The target is Immunity protein 8 from Listeria seeligeri: MKRLEVKDYYSADIADLEDFSPDDVNNFYFHLEFNINEVSDERSSIFSVVVATPYSLNQRKINVKTSKTKFLVVNQFDWNEIKNKIKRITEDCQCDYSNIEVLLDYFNWEYE

The starting antibody Fv, numbered sequentially along each chain: VH: QITLKESGPTLVKPTQTLTLTCTVSGFSLTKHNVHWIRQPPGKALEWLGVILAEDVARYNAAFMSRLTITKDNSKNQVVLTMNNMDPVDTATYYCARKDDDTGLFAYWGQGTLVTVSS VL: DIQMTQSPSSLSASVGDRVTITCKASQDIFVLLAWYQQKPGKAPKLLIYDASKRLTGVPDRFSGSGYGTDFTFTISSLQPEDIATYFCQQSLEAPPTFGQGTKLEIK

The two are predicted to dock like this:
């Protein structure tokens, strides 16, 4: 029952995400893009989030609840955990490509 | 030392295709993203797009229909191609790289002025 | 896209003057604003990020402040080498967008 899958993670802020190691795992902030596809379908949409830690948000006085821009808040940098959170949000939607806009509660939509 | 340098034609006729090359030094295109940004005379800078270390390009929606960014990692070259040039596309074109710490554009080429006129 | 609006468009001042430039965002960008200096015929140079943090090597006379939609860039005592255009950039979301710039001249 895989209706949507997440793939192709990219960041304009961080090159080589798979090998990235921040100076401080508790203090980071970056823009992350990713594709969400319906399994066995060529249709794809590009979504994004700003990934940040509570410390980083506090230092910048960011209020995620009032922000039009969507954030993914993580306690520390762990690339596998970041990917897993995005996958869980997408799976918990229980949606397919026809109602993919439900994901706009969690992610920014960039384009298709 | 990190450097970027734009090269290509300085004059293009309307409807022609612009091709610019950014030659980089002091870093690897397999490890860093390179951005294209232009500045029309007397106007704000406009972000055009980026070629990622992963060989994937992303574009500003306003330009994506006529813009292609590619690279050759072994030649340290990033190539901008923009179709159907118009006099409003007259600008200084820059390639740039972000600083790893701030995520802002700290490394810029000198820029190349491209004039689009008959 | 987030629009960035600067004022004034141009400014003439004497050496030693305090200079103030403002930047306004079309939506709340918190502190996610940078200031650049661009001397004639040269590429931009990043001076300030996160509204108020100077990069290493940037003279103390350059400062920034602000939160939300309204931001200020200040030169406390203008020097002859500060002749340039200054502009802001928001870094909250893609695409990055820039102010139109403020041209600073010496009287």

All structures and binding outcomes here are computed predictions, with no experimental measurements behind them.

The first design carries heavy-chain D101Y in CDR-H3, where Asp101 sits close to a like charge, the target's Asp23. My read on D101Y is probably no real difference in predicted affinity. Tyr101 only grazes Asp23, so removing the repulsion seems insufficient by itself. The starting antibody remains the current lead.

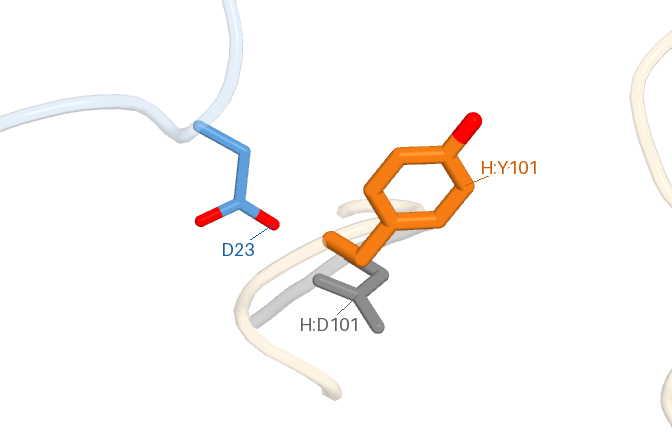
Heavy-chain D101Y beside target Asp23, with the old side chain gray, the new one orange and the target blue. Only one of the repeated predictions is pictured each time, with dashes for its possible hydrogen bonds; the text follows the consensus of the predictions, so the two can differ.

Light-chain F30W changes a CDR-L1 phenylalanine that rests against the target's loop residues Ile62, Asn63 and Ser67. It would seem that F30W leaves predicted affinity where it was. Trp30 meets Lys61, Ile62, Ser67 and Phe71, suggesting that either aromatic ring can cover this patch. Phe30 stays.

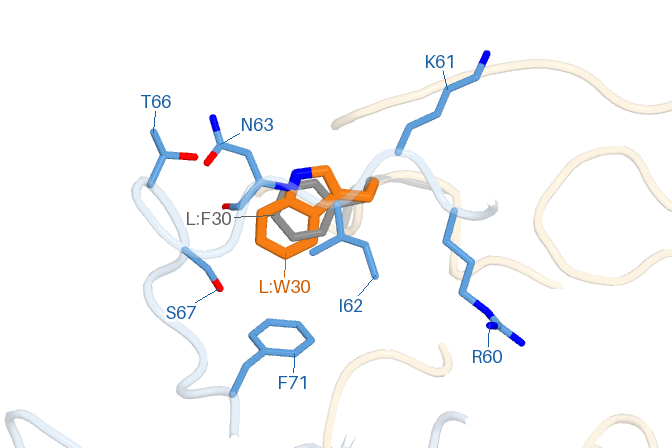
Light-chain F30W among target Lys61, Ile62, Asn63, Ser67 and Phe71.

Light-chain F30E puts an acid in place of the same ring, which lies on target Ile62, Asn63 and Ser67. Judged against the current lead, the F30E variant's modelled hold on the target is far looser. No reliable pose emerges, so its contacts are unknown. A carboxylate is probably a poor substitute for a broad nonpolar face, and the mutation is dropped.

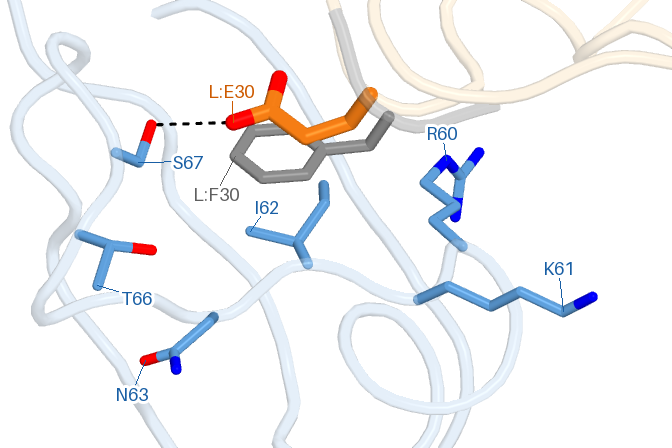
Light-chain F30E near target Ile62, Asn63 and Ser67.

Light-chain D50Q neutralizes the CDR-L2 aspartate that forms a salt bridge with target Arg60. Next to the current lead, the D50Q variant is predicted to bind much worse. The complex cannot be modelled with confidence, but the likely cost is the charge pairing, which an amide cannot supply. Asp50 is retained.

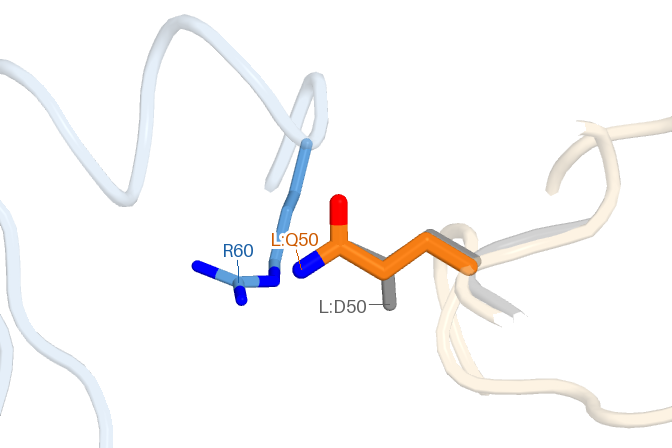
Light-chain D50Q, overlaid on the earlier design's pose, with target Arg60.

Heavy-chain L52Y replaces a CDR-H2 leucine that leans on Tyr10, in a target strand. The binder with L52Y is expected to bind more avidly than the current lead. Tyr52 keeps the Tyr10 contact, extends to target Ser11, Ala12 and Glu33, and hydrogen-bonds to Glu33. The wider ring and its hydroxyl apparently outweigh the loss of contact between heavy-chain Arg58 and Tyr10. This design becomes the current lead.

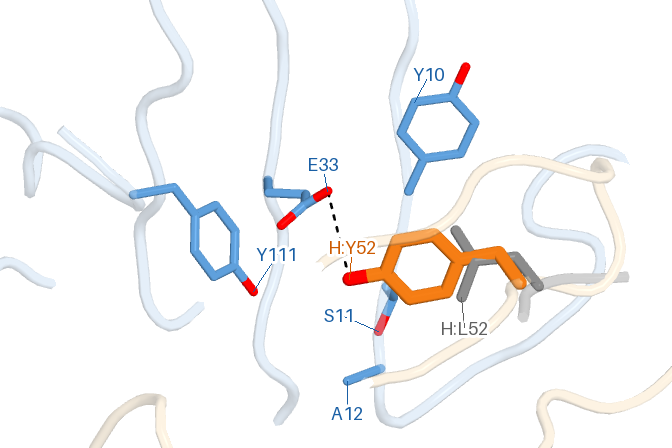
Heavy-chain L52Y with target Tyr10, Ser11, Ala12 and Glu33.

Heavy-chain K31Y exchanges the CDR-H1 lysine that is salt-bridged to target Asp16. My read on K31Y is that computed affinity probably does not shift. Tyr31 makes only glancing contact with target Ala15 and Asp16, so the bridge may contribute little, as is common for charge pairs open to water. Lys31 stays.

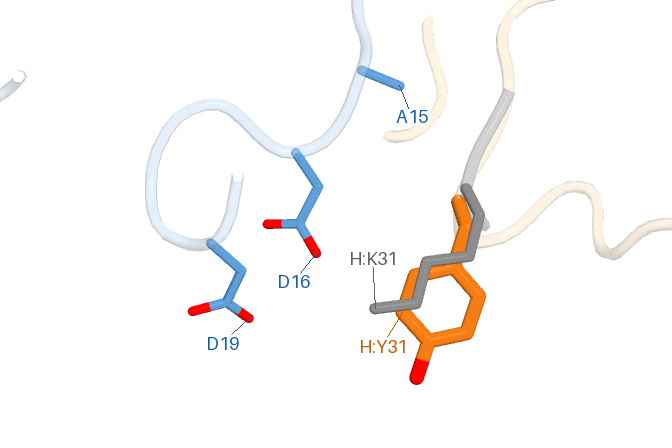
Heavy-chain K31Y near target Ala15, Asp16 and Asp19.

Light-chain V31Q alters a CDR-L1 valine lying against target Arg60. It would seem that V31Q leaves modelled affinity unchanged. Gln31 reaches Lys61 as well as Arg60, but the added contact may only offset the cost of ordering a flexible side chain. It is not carried forward.

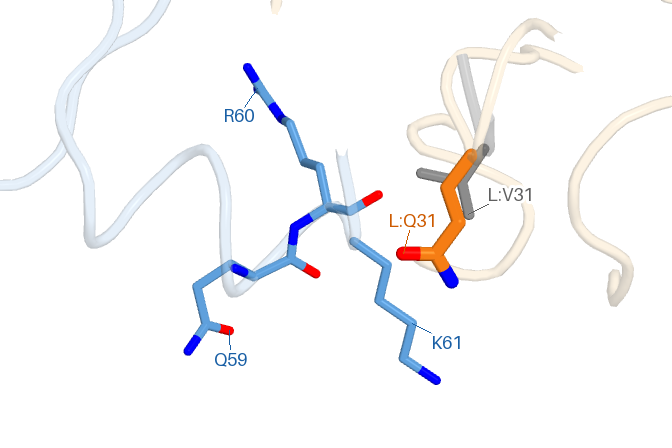
Light-chain V31Q beside target Gln59, Arg60 and Lys61.

Light-chain V31T swaps that valine, in contact with target Arg60, for a similarly shaped residue with a hydroxyl. Judged against the current lead, the V31T variant's predicted hold is firmer. Thr31 touches Arg60 and Lys61 and hydrogen-bonds to the Arg60 backbone, while light-chain Phe30 also picks up Lys61. Since glutamine reaches Lys61 without benefit, the hydrogen bond is the likelier explanation. V31T joins L52Y in the current lead.

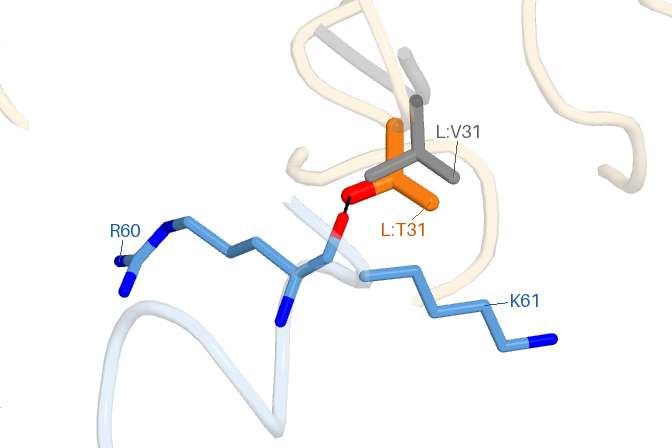
Light-chain V31T beside target Arg60 and Lys61.

Light-chain F30T shortens the side chain that now spans target Lys61, Ile62, Asn63 and Ser67. Next to the current lead, the F30T variant is computed to bind far worse. Thr30 retains only Ile62. Neighbouring Thr31 loses its backbone hydrogen bond and its Lys61 contact, and heavy-chain Arg58 no longer presses against target Glu33. The ring probably helps seat this target loop, and Phe30 is kept.

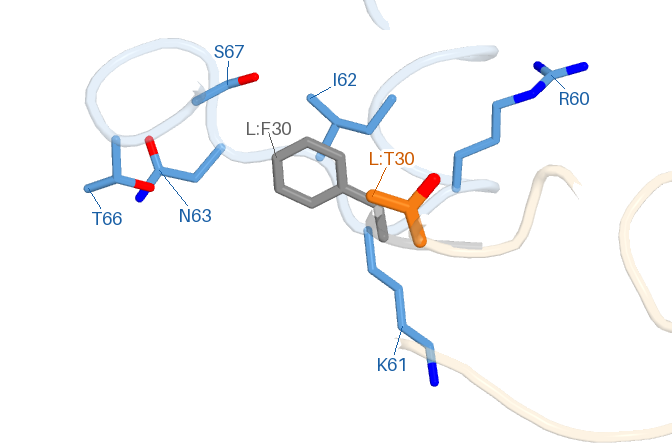
Light-chain F30T with target Arg60, Lys61, Ile62, Asn63 and Ser67.

Light-chain F30D places a short acid where the ring covers target Lys61, Ile62, Asn63 and Ser67. The binder with F30D is predicted to bind much less avidly than the current lead. It yields no trustworthy pose and is set aside. Together with glutamate and threonine, it points to a need for a large nonpolar surface here.

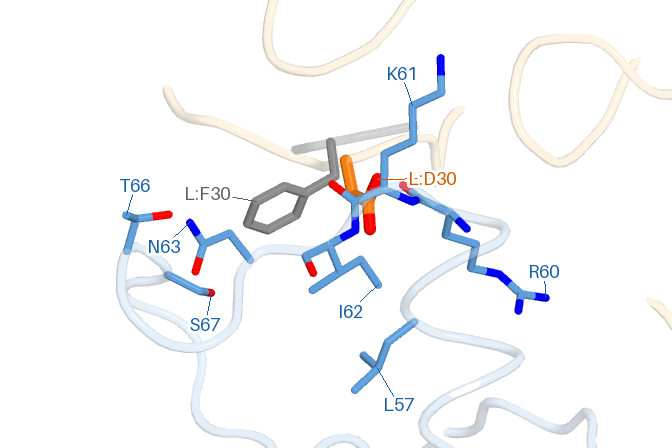
Light-chain F30D, overlaid on the earlier design's pose, near target Lys61, Ile62, Asn63 and Ser67.

Heavy-chain Y52R+R58H changes two CDR-H2 residues. Tyr52 contacts target Tyr10 and Ala12 and hydrogen-bonds to Glu33, while Arg58 forms a salt bridge with Glu33 and touches target Ile46 and Tyr111. My read on Y52R+R58H is probably a large loss in predicted affinity. Both new residues lie against Tyr10, and Arg52 bonds to the target's Tyr9 backbone, but neither engages Glu33. Heavy-chain Glu54 and Val56 lose Tyr10, and Lys31 loses its bridge to target Asp16, although light-chain Leu92 gains a backbone hydrogen bond to target Tyr29. Releasing Glu33 is a plausible cause, but neither mutation can be blamed alone. Both are dropped.

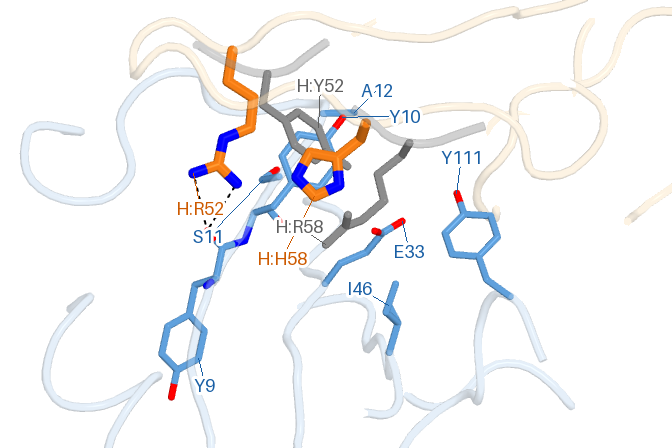
Heavy-chain Y52R+R58H with target Tyr9, Tyr10, Glu33, Ile46 and Tyr111.

Heavy-chain N33R lengthens a CDR-H1 residue that hydrogen-bonds to the backbone of target Ser11. It would seem that N33R leaves computed affinity far lower. Yet Arg33 bonds to the target backbone at Ser11, Ala12 and Ile14 and lies against Ala12 and Ala15, so the contacts do not explain the result. Burying a bulky, unpaired charge may be the cost. Asn33 stays.

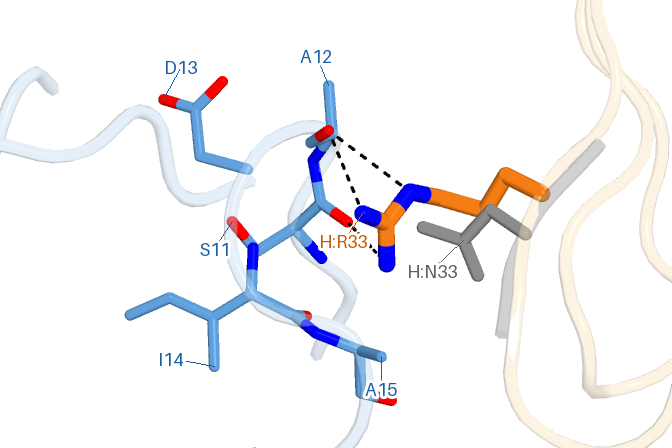
Heavy-chain N33R along target Ser11, Ala12, Asp13, Ile14 and Ala15.

Heavy-chain E54K+D101K reverses two charges: Glu54 in CDR-H2 touches target Tyr10, and Asp101 sits near target Asp23. Judged against the current lead, the E54K+D101K variant's modelled hold is firmer. Lys54 keeps Tyr10 and hydrogen-bonds to the target's Tyr9 backbone, Lys101 forms a salt bridge with Asp23, and heavy-chain Asn33 gains a bond to the backbone of target Ala12. Turning repulsion into attraction could achieve what the neutral Tyr101 does not, though neither lysine is tested alone. Both enter the current lead.

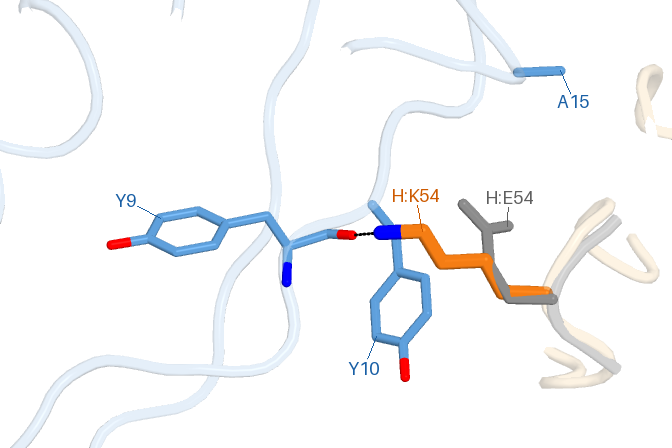
Heavy-chain E54K near target Tyr9, Tyr10 and Ala15.

Heavy-chain A53Y+Y59W enlarges two CDR-H2 residues, which just brush target Ala15 and Tyr111 respectively. Next to the current lead, the A53Y+Y59W variant is predicted to bind about equally well. Tyr53 settles against target Ala15 and Asp16, and heavy-chain Tyr52 gains target Ser11, while Trp59 still scarcely reaches Tyr111. Heavy-chain Asn33 and Lys54 lose their bonds to the target backbone at Ala12 and Tyr9. Gains and losses may cancel, and neither mutation is kept.

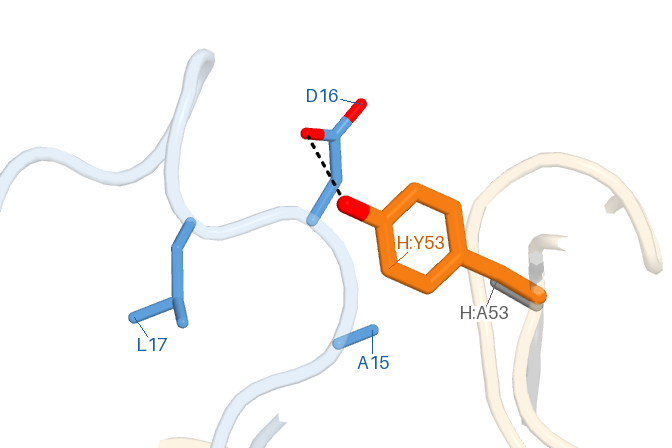
Heavy-chain A53Y beside target Ala15, Asp16 and Leu17.

Light-chain P95K replaces a CDR-L3 proline that has no lasting contact with the target. The binder with P95K is expected to bind about as avidly as the current lead. Lys95 finds no steady partner either, probably being too distant. Light-chain Leu32 and Ala94 gain contact with target Ile62 and His31 respectively, while light-chain Glu93 loses its hydrogen bond to target Thr69. Pro95 remains.

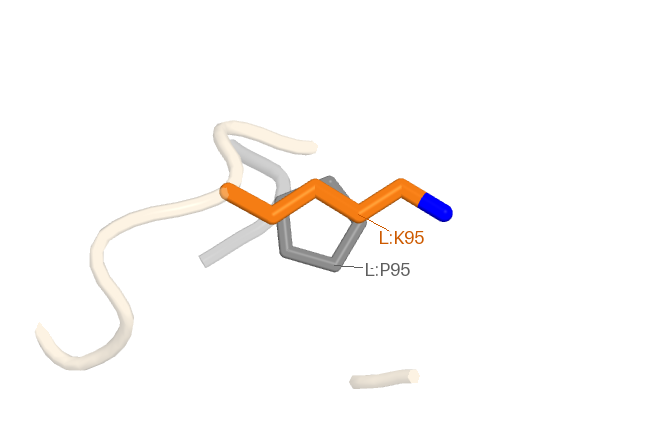
Light-chain P95K, with no target residue near enough to draw.

Light-chain F30W is now made on the current lead, where Phe30 touches target Lys61, Ile62, Asn63 and Ser67. My read on F30W is probably no real change in predicted affinity. Trp30 keeps all of these but Lys61, again suggesting that a larger aromatic is tolerated without advantage. The lead is unchanged.

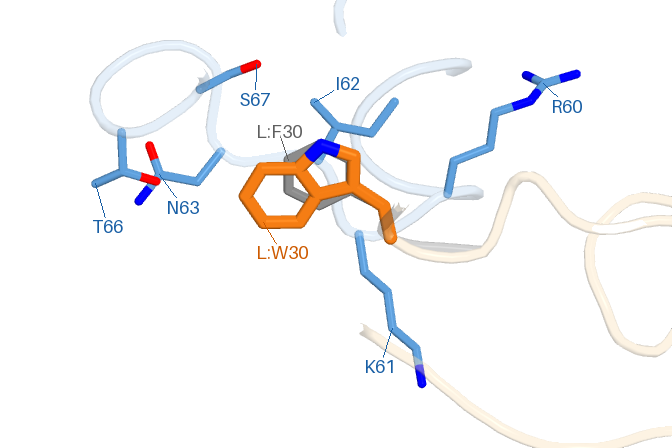
Light-chain F30W among target Lys61, Ile62, Asn63 and Ser67.

Heavy-chain R58F replaces the arginine that pairs with target Glu33 and rests on Tyr111. It would seem that R58F leaves modelled affinity about where it was. Phe58 gives up the salt bridge but lies against target Glu33, Ile46, Glu110 and Tyr111. Heavy-chain Tyr52 trades target Ala12 for Ser11, and light-chain Leu32 and Leu92 gain target Ile62 and Phe71 respectively. Broader packing plausibly compensates for the charge pair. Arg58 stays.

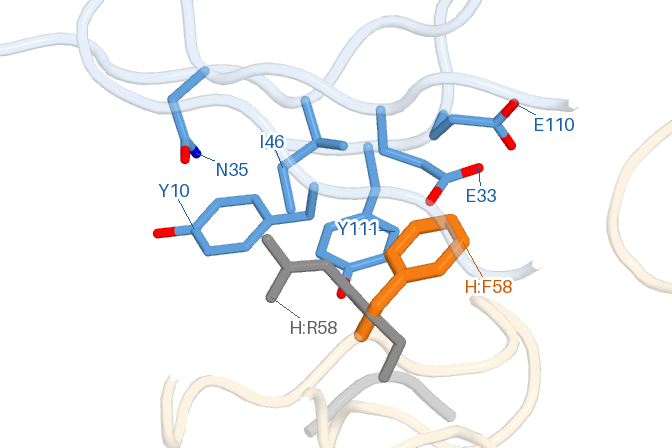
Heavy-chain R58F with target Glu33, Ile46, Glu110 and Tyr111.

The best design overall combines heavy-chain L52Y+E54K+D101K with light-chain V31T, has a confidently modelled interface, and is predicted to bind far better than the start: VH: QITLKESGPTLVKPTQTLTLTCTVSGFSLTKHNVHWIRQPPGKALEWLGVIYAKDVARYNAAFMSRLTITKDNSKNQVVLTMNNMDPVDTATYYCARKDDKTGLFAYWGQGTLVTVSS VL: DIQMTQSPSSLSASVGDRVTITCKASQDIFTLLAWYQQKPGKAPKLLIYDASKRLTGVPDRFSGSGYGTDFTFTISSLQPEDIATYFCQQSLEAPPTFGQGTKLEIK

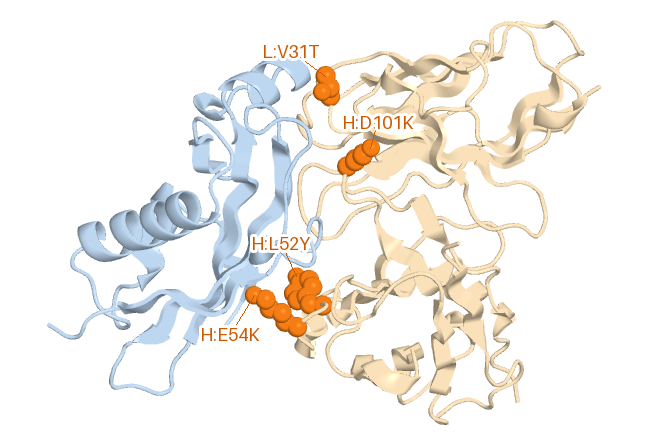
The whole final complex, with the target pale blue, the binder pale orange and side chains that differ from the start as orange spheres.

On the light chain, the predictions favor an aromatic at position 30, phenylalanine or tryptophan, against the target loop around Ile62. They also favor engaging target Arg60 through both its backbone, with Thr31, and its charge, with Asp50.

On the heavy chain, they favor Tyr52, spanning target Tyr10 and Glu33, and a compact, neutral Asn33 against the target backbone at Ser11 and Ala12. Lysines at 54 and 101 are favored as a pair, meeting the target's Tyr9 backbone and Asp23. Heavy-chain position 58 accepts arginine or phenylalanine, and position 31 lysine or tyrosine.

The changes to avoid are small or acidic residues at light-chain 30, neutralizing light-chain Asp50, arginine at heavy-chain 33, and giving up both heavy-chain contacts with target Glu33 at once. Extra contact alone often brings no predicted benefit. The favored designs add a hydrogen bond or a complementary charge while preserving the aromatic packing.